# Designing a minibinder against Massilia hemerythrin

The site considered here on hemerythrin from Massilia poses a chemical problem. Its helices and loops mix many acidic side chains with aromatic rings and prolines, and a binder must cover nonpolar surface without stripping water from charges that it leaves unpaired. The candidate is a helical minibinder of 87 residues.

Target sequence: MSTHGKPKSGAAIDALELLKADHEKVKSLFREFESLCDNAEDDDERKFELVDDICYELTVHSMIEEEIFYPVLRSLIDDDQLLDEAEVEHAGARDLISQLEVMYPGDDHFDAMVTVLGEEMAHHIDKEESDLFVAARRSGIDLDNLGERLSARKDELDDDLSSPPSPVDAMEPHNGARRTPRPPNE

Starting binder sequence: MSRAAREFLRMLDPETAELARRKLEAAPRGDAEALEAYELLKRIAEETRSPEVRAAAIELRKALVSFLISYNRYAKSQGLRRGGRKR

Predicted complex (target, then binder):
């Protein structure tokens, strides 16, 4: 097994290599899910674990792209349409993730929903790597510096999302029926 | 309720604001409530003509997804079931 997400060699990681490693990790998870479906094995626990990992990886990946990678590229390439399409594709994935996060294997349309998410992400990834990454490399941007920024943000998100839930809880009223590990400061 | 949520609600007509307030207040209570809040925010963002309302709705939707991810990940790390539904 190989992890391509954060190699510990040298001082900097190329942004495109980091993002491509995320892409390969996610594609591998989808392939394993499809294999479980094709073999007609009743391994709901493994399906559940794969979907949890898929949703997590896609959420972190799309956040670092939207927060850092895409804004940098908008300032450098003359193709707002390509970036707009990428963000629309992320919004679609987020819609499916929100539903999957409240579902279990065996629920109506669970497998089909994961399959559709995988197909949409495969298309999104192919487009991103063939068009957006090529444009980024031709732009002359310091990809090592950008990679450091992406990696640092990913580490922050991994820490935040592995902690007890907090920021969304600031949306709740204080009525005593809440199940939150920590009330927000308001 | 967060400052962001309160600012969002002030941008809406009173009937929509009251519905959104109830959904946002219920969202942390369970899976179904979180999904209902998410779908309402999605519809508001799709239907509004206000760029400010759309942007605020999008940010709250992202926060809800992050909440679901964090909650489910935390529950898994503690050997607990997800909230809101049993199989």
């Amino acid at each position: 097994m190989s992890t391509h997400g954060k190699p510990k060699s040298g001082a900097a990681i190329d942004a495109l290599e980091l993002l491509k490693a995320d892409h390969e990790k996610v594609k591998s998870l989808f392939r394993e899910f499809e294999s479980l479906c094709d073999n007609a094995e009743d391994d709901d626990e493994r399906k559940f674990e794969l979907v949890d990992d898929i949703c997590y990886e896609l959420t972190v990946h799309s956040m670092i792209e939207e927060e850092i990678f895409y804004p940098v590229l908008r300032s450098l390439i003359d193709d707002d349409q390509l970036l707009d399409e990428a963000e629309v594709e992320h919004a679609g994935a987020r819609d499916l993730i929100s539903q999957l996060e409240v579902m279990y294997p065996g629920d109506d349309h669970f497998d089909a929903m994961v399959t559709v998410l995988g197909e949409e992400m495969a298309h999104h990834i192919d487009k991103e790597e063939s068009d957006l990454f090529v444009a980024a490399r031709r732009s002359g941007i310091d990809l090592d510096n950008l990679g450091e920024r992406l990696s640092a943000r990913k580490d922050e998100l991994d820490d935040d999302l592995s902690s007890p839930p907090s920021p969304v809880d600031a949306m709740e009223p204080h009525n005593g029926a809440r199940r939150t590990p920590r009330p927000p400061n308001e | 309720m967060s400052r962001a949520a309160r600012e969002f609600l002030r941008m809406l007509d009173p009937e929509t604001a009251e519905l959104a307030r109830r959904k946002l207040e219920a969202a942390p209570r369970g899976d179904a409530e979180a999904l209902e809040a998410y779908e309402l925010l999605k519809r508001i963002a799709e239907e509004t003509r206000s760029p400010e309302v759309r942007a605020a709705a999008i940010e709250l939707r992202k926060a809800l997804v992050s909440f679901l991810i964090s909650y489910n990940r935390y529950a898994k790390s503690q050997g607990l079931r997800r909230g809101g539904r049993k199989r």

All structures and binding outcomes below are computed, not measured. Each mutant carries substitutions in the binder and is compared with the template, the best design so far.

## 1. Arg73→Glu

What happens to binding when the binder carries Arg73→Glu?

Result: Binding is predicted to deteriorate. Arg73, in binder helix 4, lies against target Tyr56, while the mutant has no reliable pose. A carboxylate plausibly suits this acidic neighbourhood poorly.

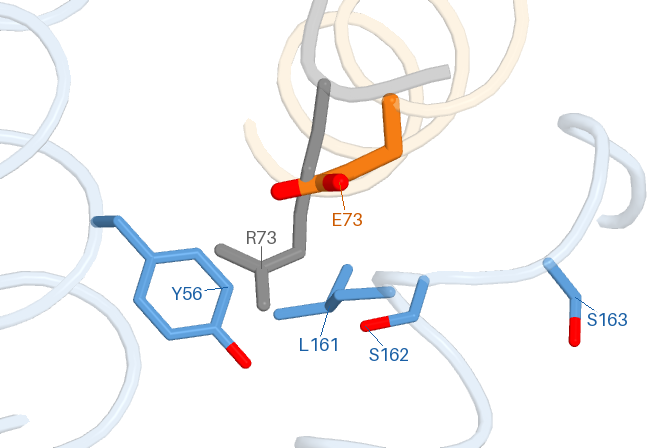
Arg73→Glu laid onto the template's pose near target Tyr56 and Leu161, with the old side chain gray, the new one orange and target residues blue. Dashes in these pictures mark polar contacts in a single prediction; a bond that most other predictions lack is treated as absent in the text.

## 2. Arg6→Leu/Leu60→Pro

How does Arg6→Leu/Leu60→Pro affect complex formation?

Result: Complex formation is predicted to be disfavoured. Neither original residue, in helices 1 and 4, contacts the target steadily, yet the mutant cannot be placed with confidence. Proline may disrupt helix 4, though its effect is not isolated.

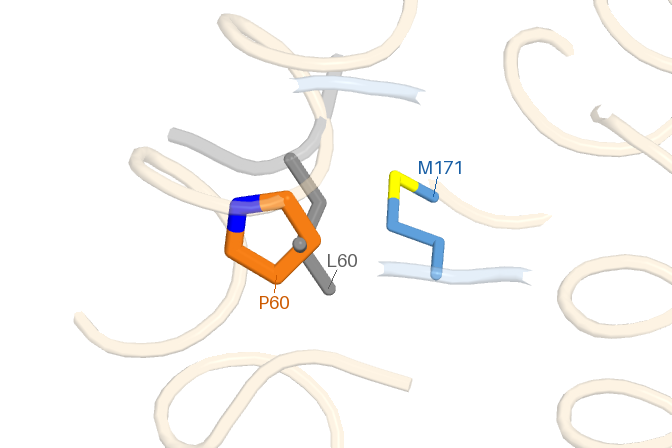
Leu60→Pro laid onto the template's pose near target Met171.

## 3. Asp31→Pro/Lys42→Tyr

Gain, loss or no change from Asp31→Pro/Lys42→Tyr?

Result: A large predicted gain, and this mutant becomes the template. In binder helix 3, Asp31 rests on target Val102 and Lys42 forms a salt bridge with target Asp95; their replacements only graze those partners. The binder shifts, bringing its Leu35 and Leu68 onto target Ser98 and its Arg81 onto target Phe48, while losing contact with target Met171 and Glu172. The benefit may come from this repositioning, and neither substitution can be credited alone.

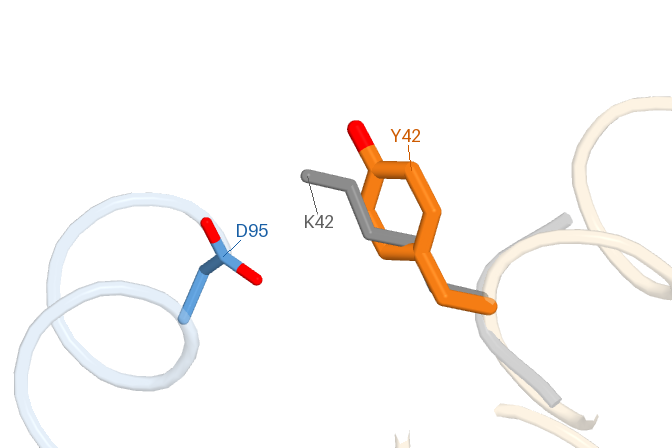
Lys42→Tyr beside target Asp95.

## 4. Gly83→His

Does Gly83→His give the target a stronger partner than the template?

Result: No, a roughly equivalent one is predicted, so the template stays. In the binder's tail loop, glycine brushes target Asp44, Glu45 and Phe48, whereas histidine brushes target Tyr104. As the pose shifts, binder Arg82 pairs with target Asp52 and binder Arg81 leaves target Phe48, changes that may cancel.

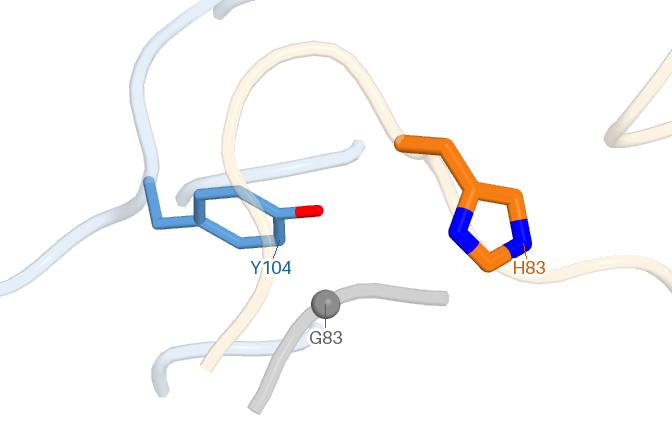
Gly83→His near target Tyr104, with the old binder laid onto the new pose.

## 5. Lys76→Thr/Arg81→Lys

What happens to binding with Lys76→Thr/Arg81→Lys?

Result: Binding is expected to weaken. Lys76 in helix 4 forms a salt bridge with target Asp52, and Arg81 in the tail lies against target Phe48 and hydrogen-bonds to the backbone of target Glu101. Neither replacement holds a steady contact in the shifted pose. Threonine lacks the charge and lysine lacks arginine's flat guanidinium group, so either could be responsible.

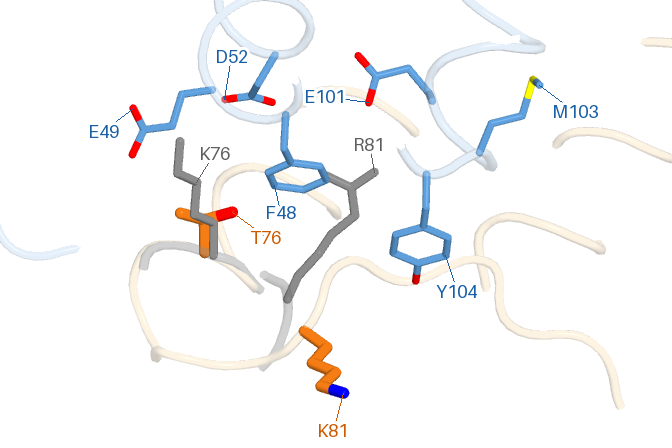
Lys76→Thr/Arg81→Lys near target Phe48, Asp52 and Glu101.

## 6. Arg3→Tyr

What does Arg3→Tyr do to complex formation?

Result: It is predicted to leave complex formation about the same, and is not kept. Arg3 in helix 1 only skims target Ala170, and tyrosine finds no lasting partner. Although the pose shifts, this position appears peripheral.

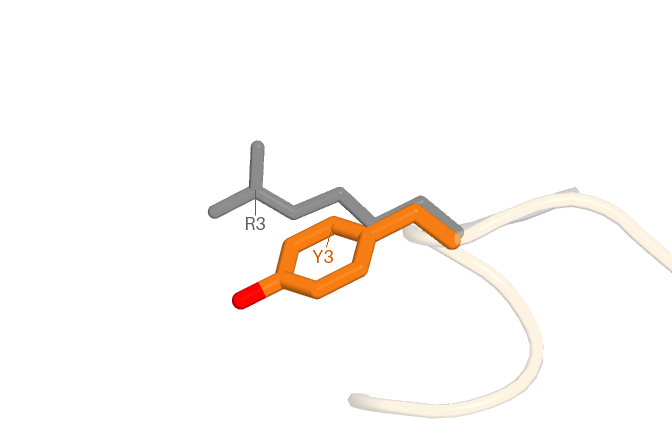
Arg3→Tyr, with the old binder laid onto the new pose and no target residue close enough to draw.

## 7. Leu68→Ser/Lys86→Arg

Gain, loss or no change from Leu68→Ser/Lys86→Arg?

Result: A predicted gain, and both substitutions are carried forward. Leu68 in helix 4 touches target Ser98 and Glu101, while serine keeps only Glu101. The pose shifts so that binder Val65 meets target Ser98 and binder Tyr38 meets target Arg94. Tail position 86 has no steady contact before or after. The smaller side chain at 68 may let the helix settle better, but it is not tested alone.

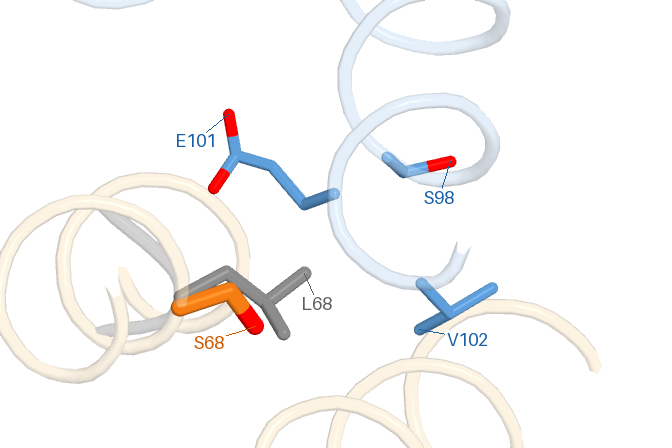
Leu68→Ser beside target Ser98, Glu101 and Val102.

## 8. Ser66→Pro

Does Ser66→Pro make the binder a stronger partner?

Result: No, a far weaker one is predicted. Ser66 in helix 4 lightly touches target Thr59, Met63 and Leu161; with proline, no dependable pose emerges. Proline lacks the amide hydrogen that a helix needs, so it probably distorts the main binding helix.

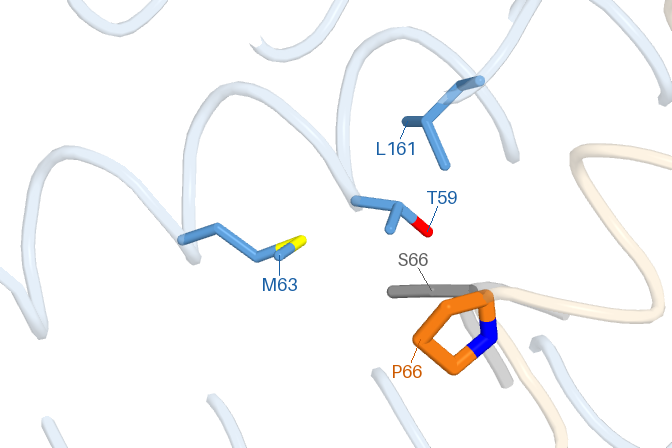
Ser66→Pro near target Thr59, Met63 and Leu161.

## 9. Pro31→Phe/Arg73→Ile

How does binding respond to Pro31→Phe/Arg73→Ile?

Result: Predicted binding deteriorates sharply. Binder Pro31 grazes target Glu101 and Val102, while binder Arg73 rests on target Tyr56 and here pairs with target Asp53. The mutant's placement is uncertain. Isoleucine cannot form that salt bridge, though the bulky phenylalanine may also contribute.

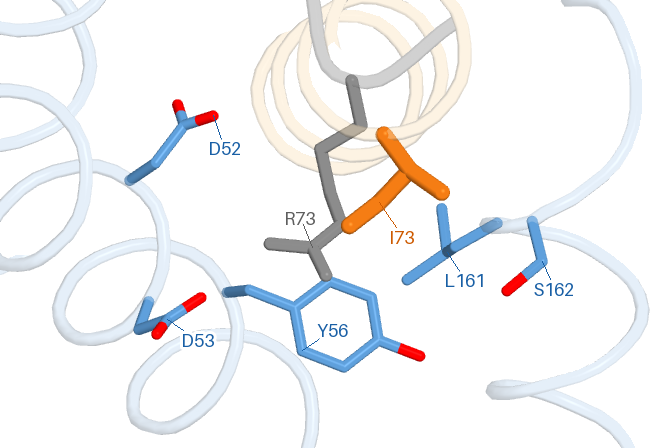
Arg73→Ile laid onto the template's pose near target Asp53 and Tyr56.

## 10. Val65→Leu/Ser68→Ala

What is the effect of Val65→Leu/Ser68→Ala on complex formation?

Result: It is predicted to disfavour the complex. In helix 4, leucine keeps valine's contacts with target Arg94 and Ser98 and adds Ile97, but alanine scarcely reaches serine's partner, target Glu101. Two hydrogen bonds to the target backbone appear elsewhere, while binder Tyr38 loses target Arg94 and binder Ile69 loses target Cys55. Extra bulk or the missing hydroxyl may outweigh the new contacts.

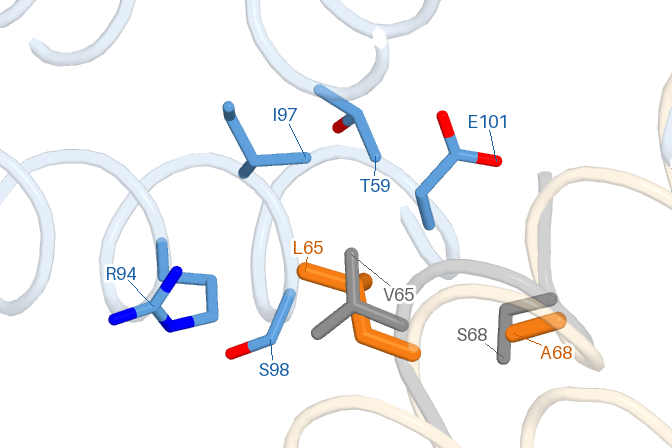
Val65→Leu/Ser68→Ala beside target Arg94, Ile97, Ser98 and Glu101.

## 11. Ile69→Val/Asn72→Gln

Gain, loss or no change from Ile69→Val/Asn72→Gln?

Result: A large predicted loss. In helix 4, Ile69 nestles among target Cys55, Tyr56, Thr59 and Glu101, and Asn72 hydrogen-bonds to that glutamate's backbone and side chain. In the shifted mutant, valine sits on target Phe48, glutamine skims target Phe48 and Glu49, and binder Tyr38 loses a hydrogen bond to target Asp95. Both substitutions are conservative, which suggests that exact length matters at one or both positions.

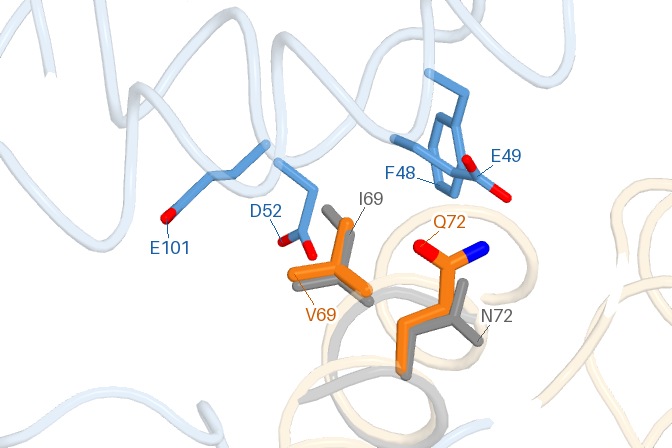
Ile69→Val/Asn72→Gln near target Phe48, Glu49 and Glu101, with the old binder laid onto the new pose.

## 12. Arg61→Met

Does Arg61→Met give the target a stronger partner?

Result: Yes, a stronger partner is predicted, and it becomes the template. Arg61 in helix 4 forms a salt bridge with target Asp95, whereas methionine makes no persistent contact. The contacts do not explain the improvement.

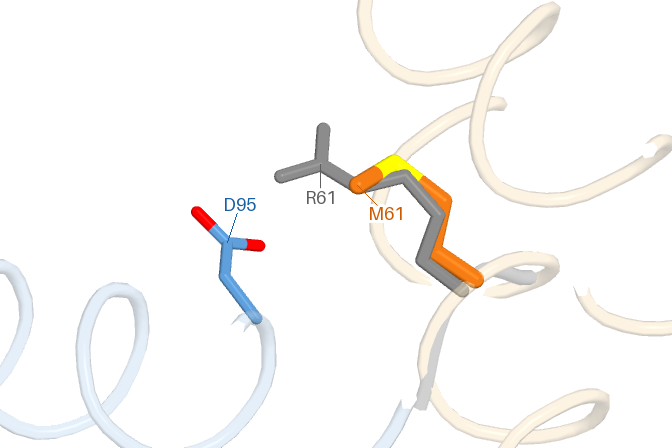
Arg61→Met beside target Asp95.

## 13. Ser66→Thr/Gly83→His

What happens to binding when the binder carries Ser66→Thr/Gly83→His?

Result: Predicted binding stays about level, and the template is unchanged. Threonine firms up serine's light contacts with target Met63 and Leu161. Histidine trades glycine's backbone hydrogen bond to target Glu45 for a faint touch on target Tyr104. Binder Leu64 gains target Met171, but binder Tyr38 loses its bond to the backbone of target Asp95. These changes may offset one another.

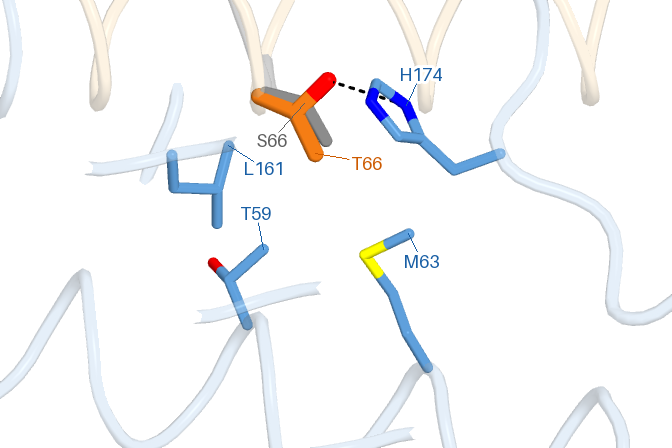
Ser66→Thr near target Thr59, Met63 and Leu161.

## 14. Lys62→Arg/Arg81→Glu

How does Lys62→Arg/Arg81→Glu affect complex formation?

Result: Complex formation is predicted to be disfavoured. At position 62 in helix 4, arginine preserves lysine's salt bridge to target Glu66 and stays near the like-charged target Arg94. At 81, glutamate gives up target Phe48 and the salt bridge to target Asp52, merely grazing target Tyr104. Binder Tyr38 and Tyr42 also lose interactions with target Asp95. The charge reversal is the likelier cause.

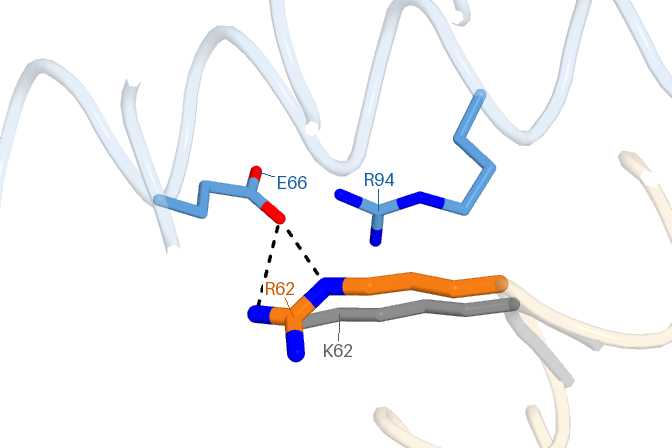
Lys62→Arg beside target Glu66 and Arg94.

## 15. Glu25→Asp/Arg73→Pro

Gain, loss or no change from Glu25→Asp/Arg73→Pro?

Result: A large computed loss, with no trustworthy pose. Glu25 in helix 2 has no steady target partner, while binder Arg73 leans on target Tyr56. Proline probably both removes that contact and disturbs helix 4.

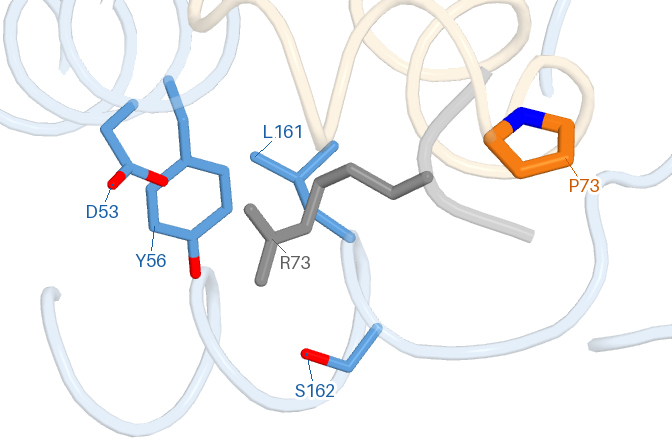
Arg73→Pro laid onto the template's pose near target Asp53 and Tyr56.

## 16. Tyr38→Gln

Is the binder a stronger partner with Tyr38→Gln?

Result: No, it is predicted to be weaker. Tyr38 in helix 3 spans target Arg94, Asp95 and Ser98, hydrogen-bonding to the aspartate's backbone and side chain. Glutamine retains only the Ser98 contact. New contacts elsewhere, with target Ile97 and Gln99, apparently cannot replace the ring and its hydroxyl.

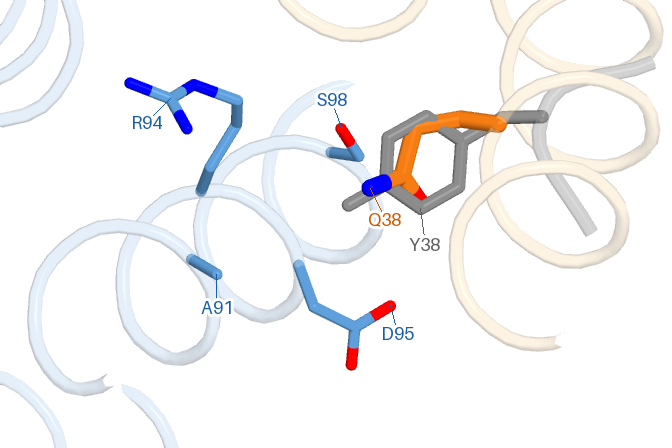
Tyr38→Gln beside target Arg94, Asp95 and Ser98.

## What this target wants from a binder

Mutant 12 is the best design, predicted to bind far better than the start. It carries Asp31→Pro/Lys42→Tyr/Arg61→Met/Leu68→Ser/Lys86→Arg.

Final binder sequence: MSRAAREFLRMLDPETAELARRKLEAAPRGPAEALEAYELLYRIAEETRSPEVRAAAIELMKALVSFSISYNRYAKSQGLRRGGRRR

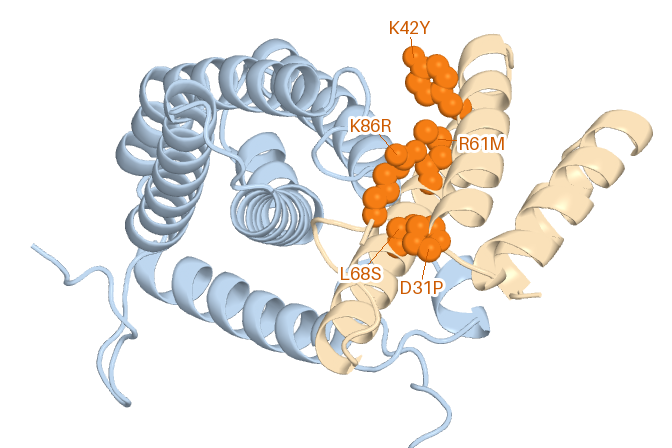
The final complex, with the target pale blue, the binder pale orange and side chains that differ from the start as orange spheres.

The predictions favour an intact helix 4 as the core of the interface. There, hydrophobic Ile69 fits against target Tyr56 and Thr59, and the short amide of Asn72 bonds to target Glu101. Compact Val65 and Ser68 suit the target surface around Ser98 and Glu101. The binder's Phe67, Tyr71 and Tyr74 cover target Pro165, although no mutant tests them. In helix 3, the predictions favour Tyr38 for its ring and hydrogen bonds, along with Pro31 and Tyr42 as a pair.

They also favour positive side chains at binder positions 73, 76 and 81, facing the target's aromatic and acidic patch of Phe48, Asp52 and Tyr56. Not every salt bridge is worth keeping, since the best design drops both of those to target Asp95. The changes to avoid, on these predictions, are proline within helix 4, acidic residues at binder positions 73 or 81, and resizing Ile69 and Asn72 together.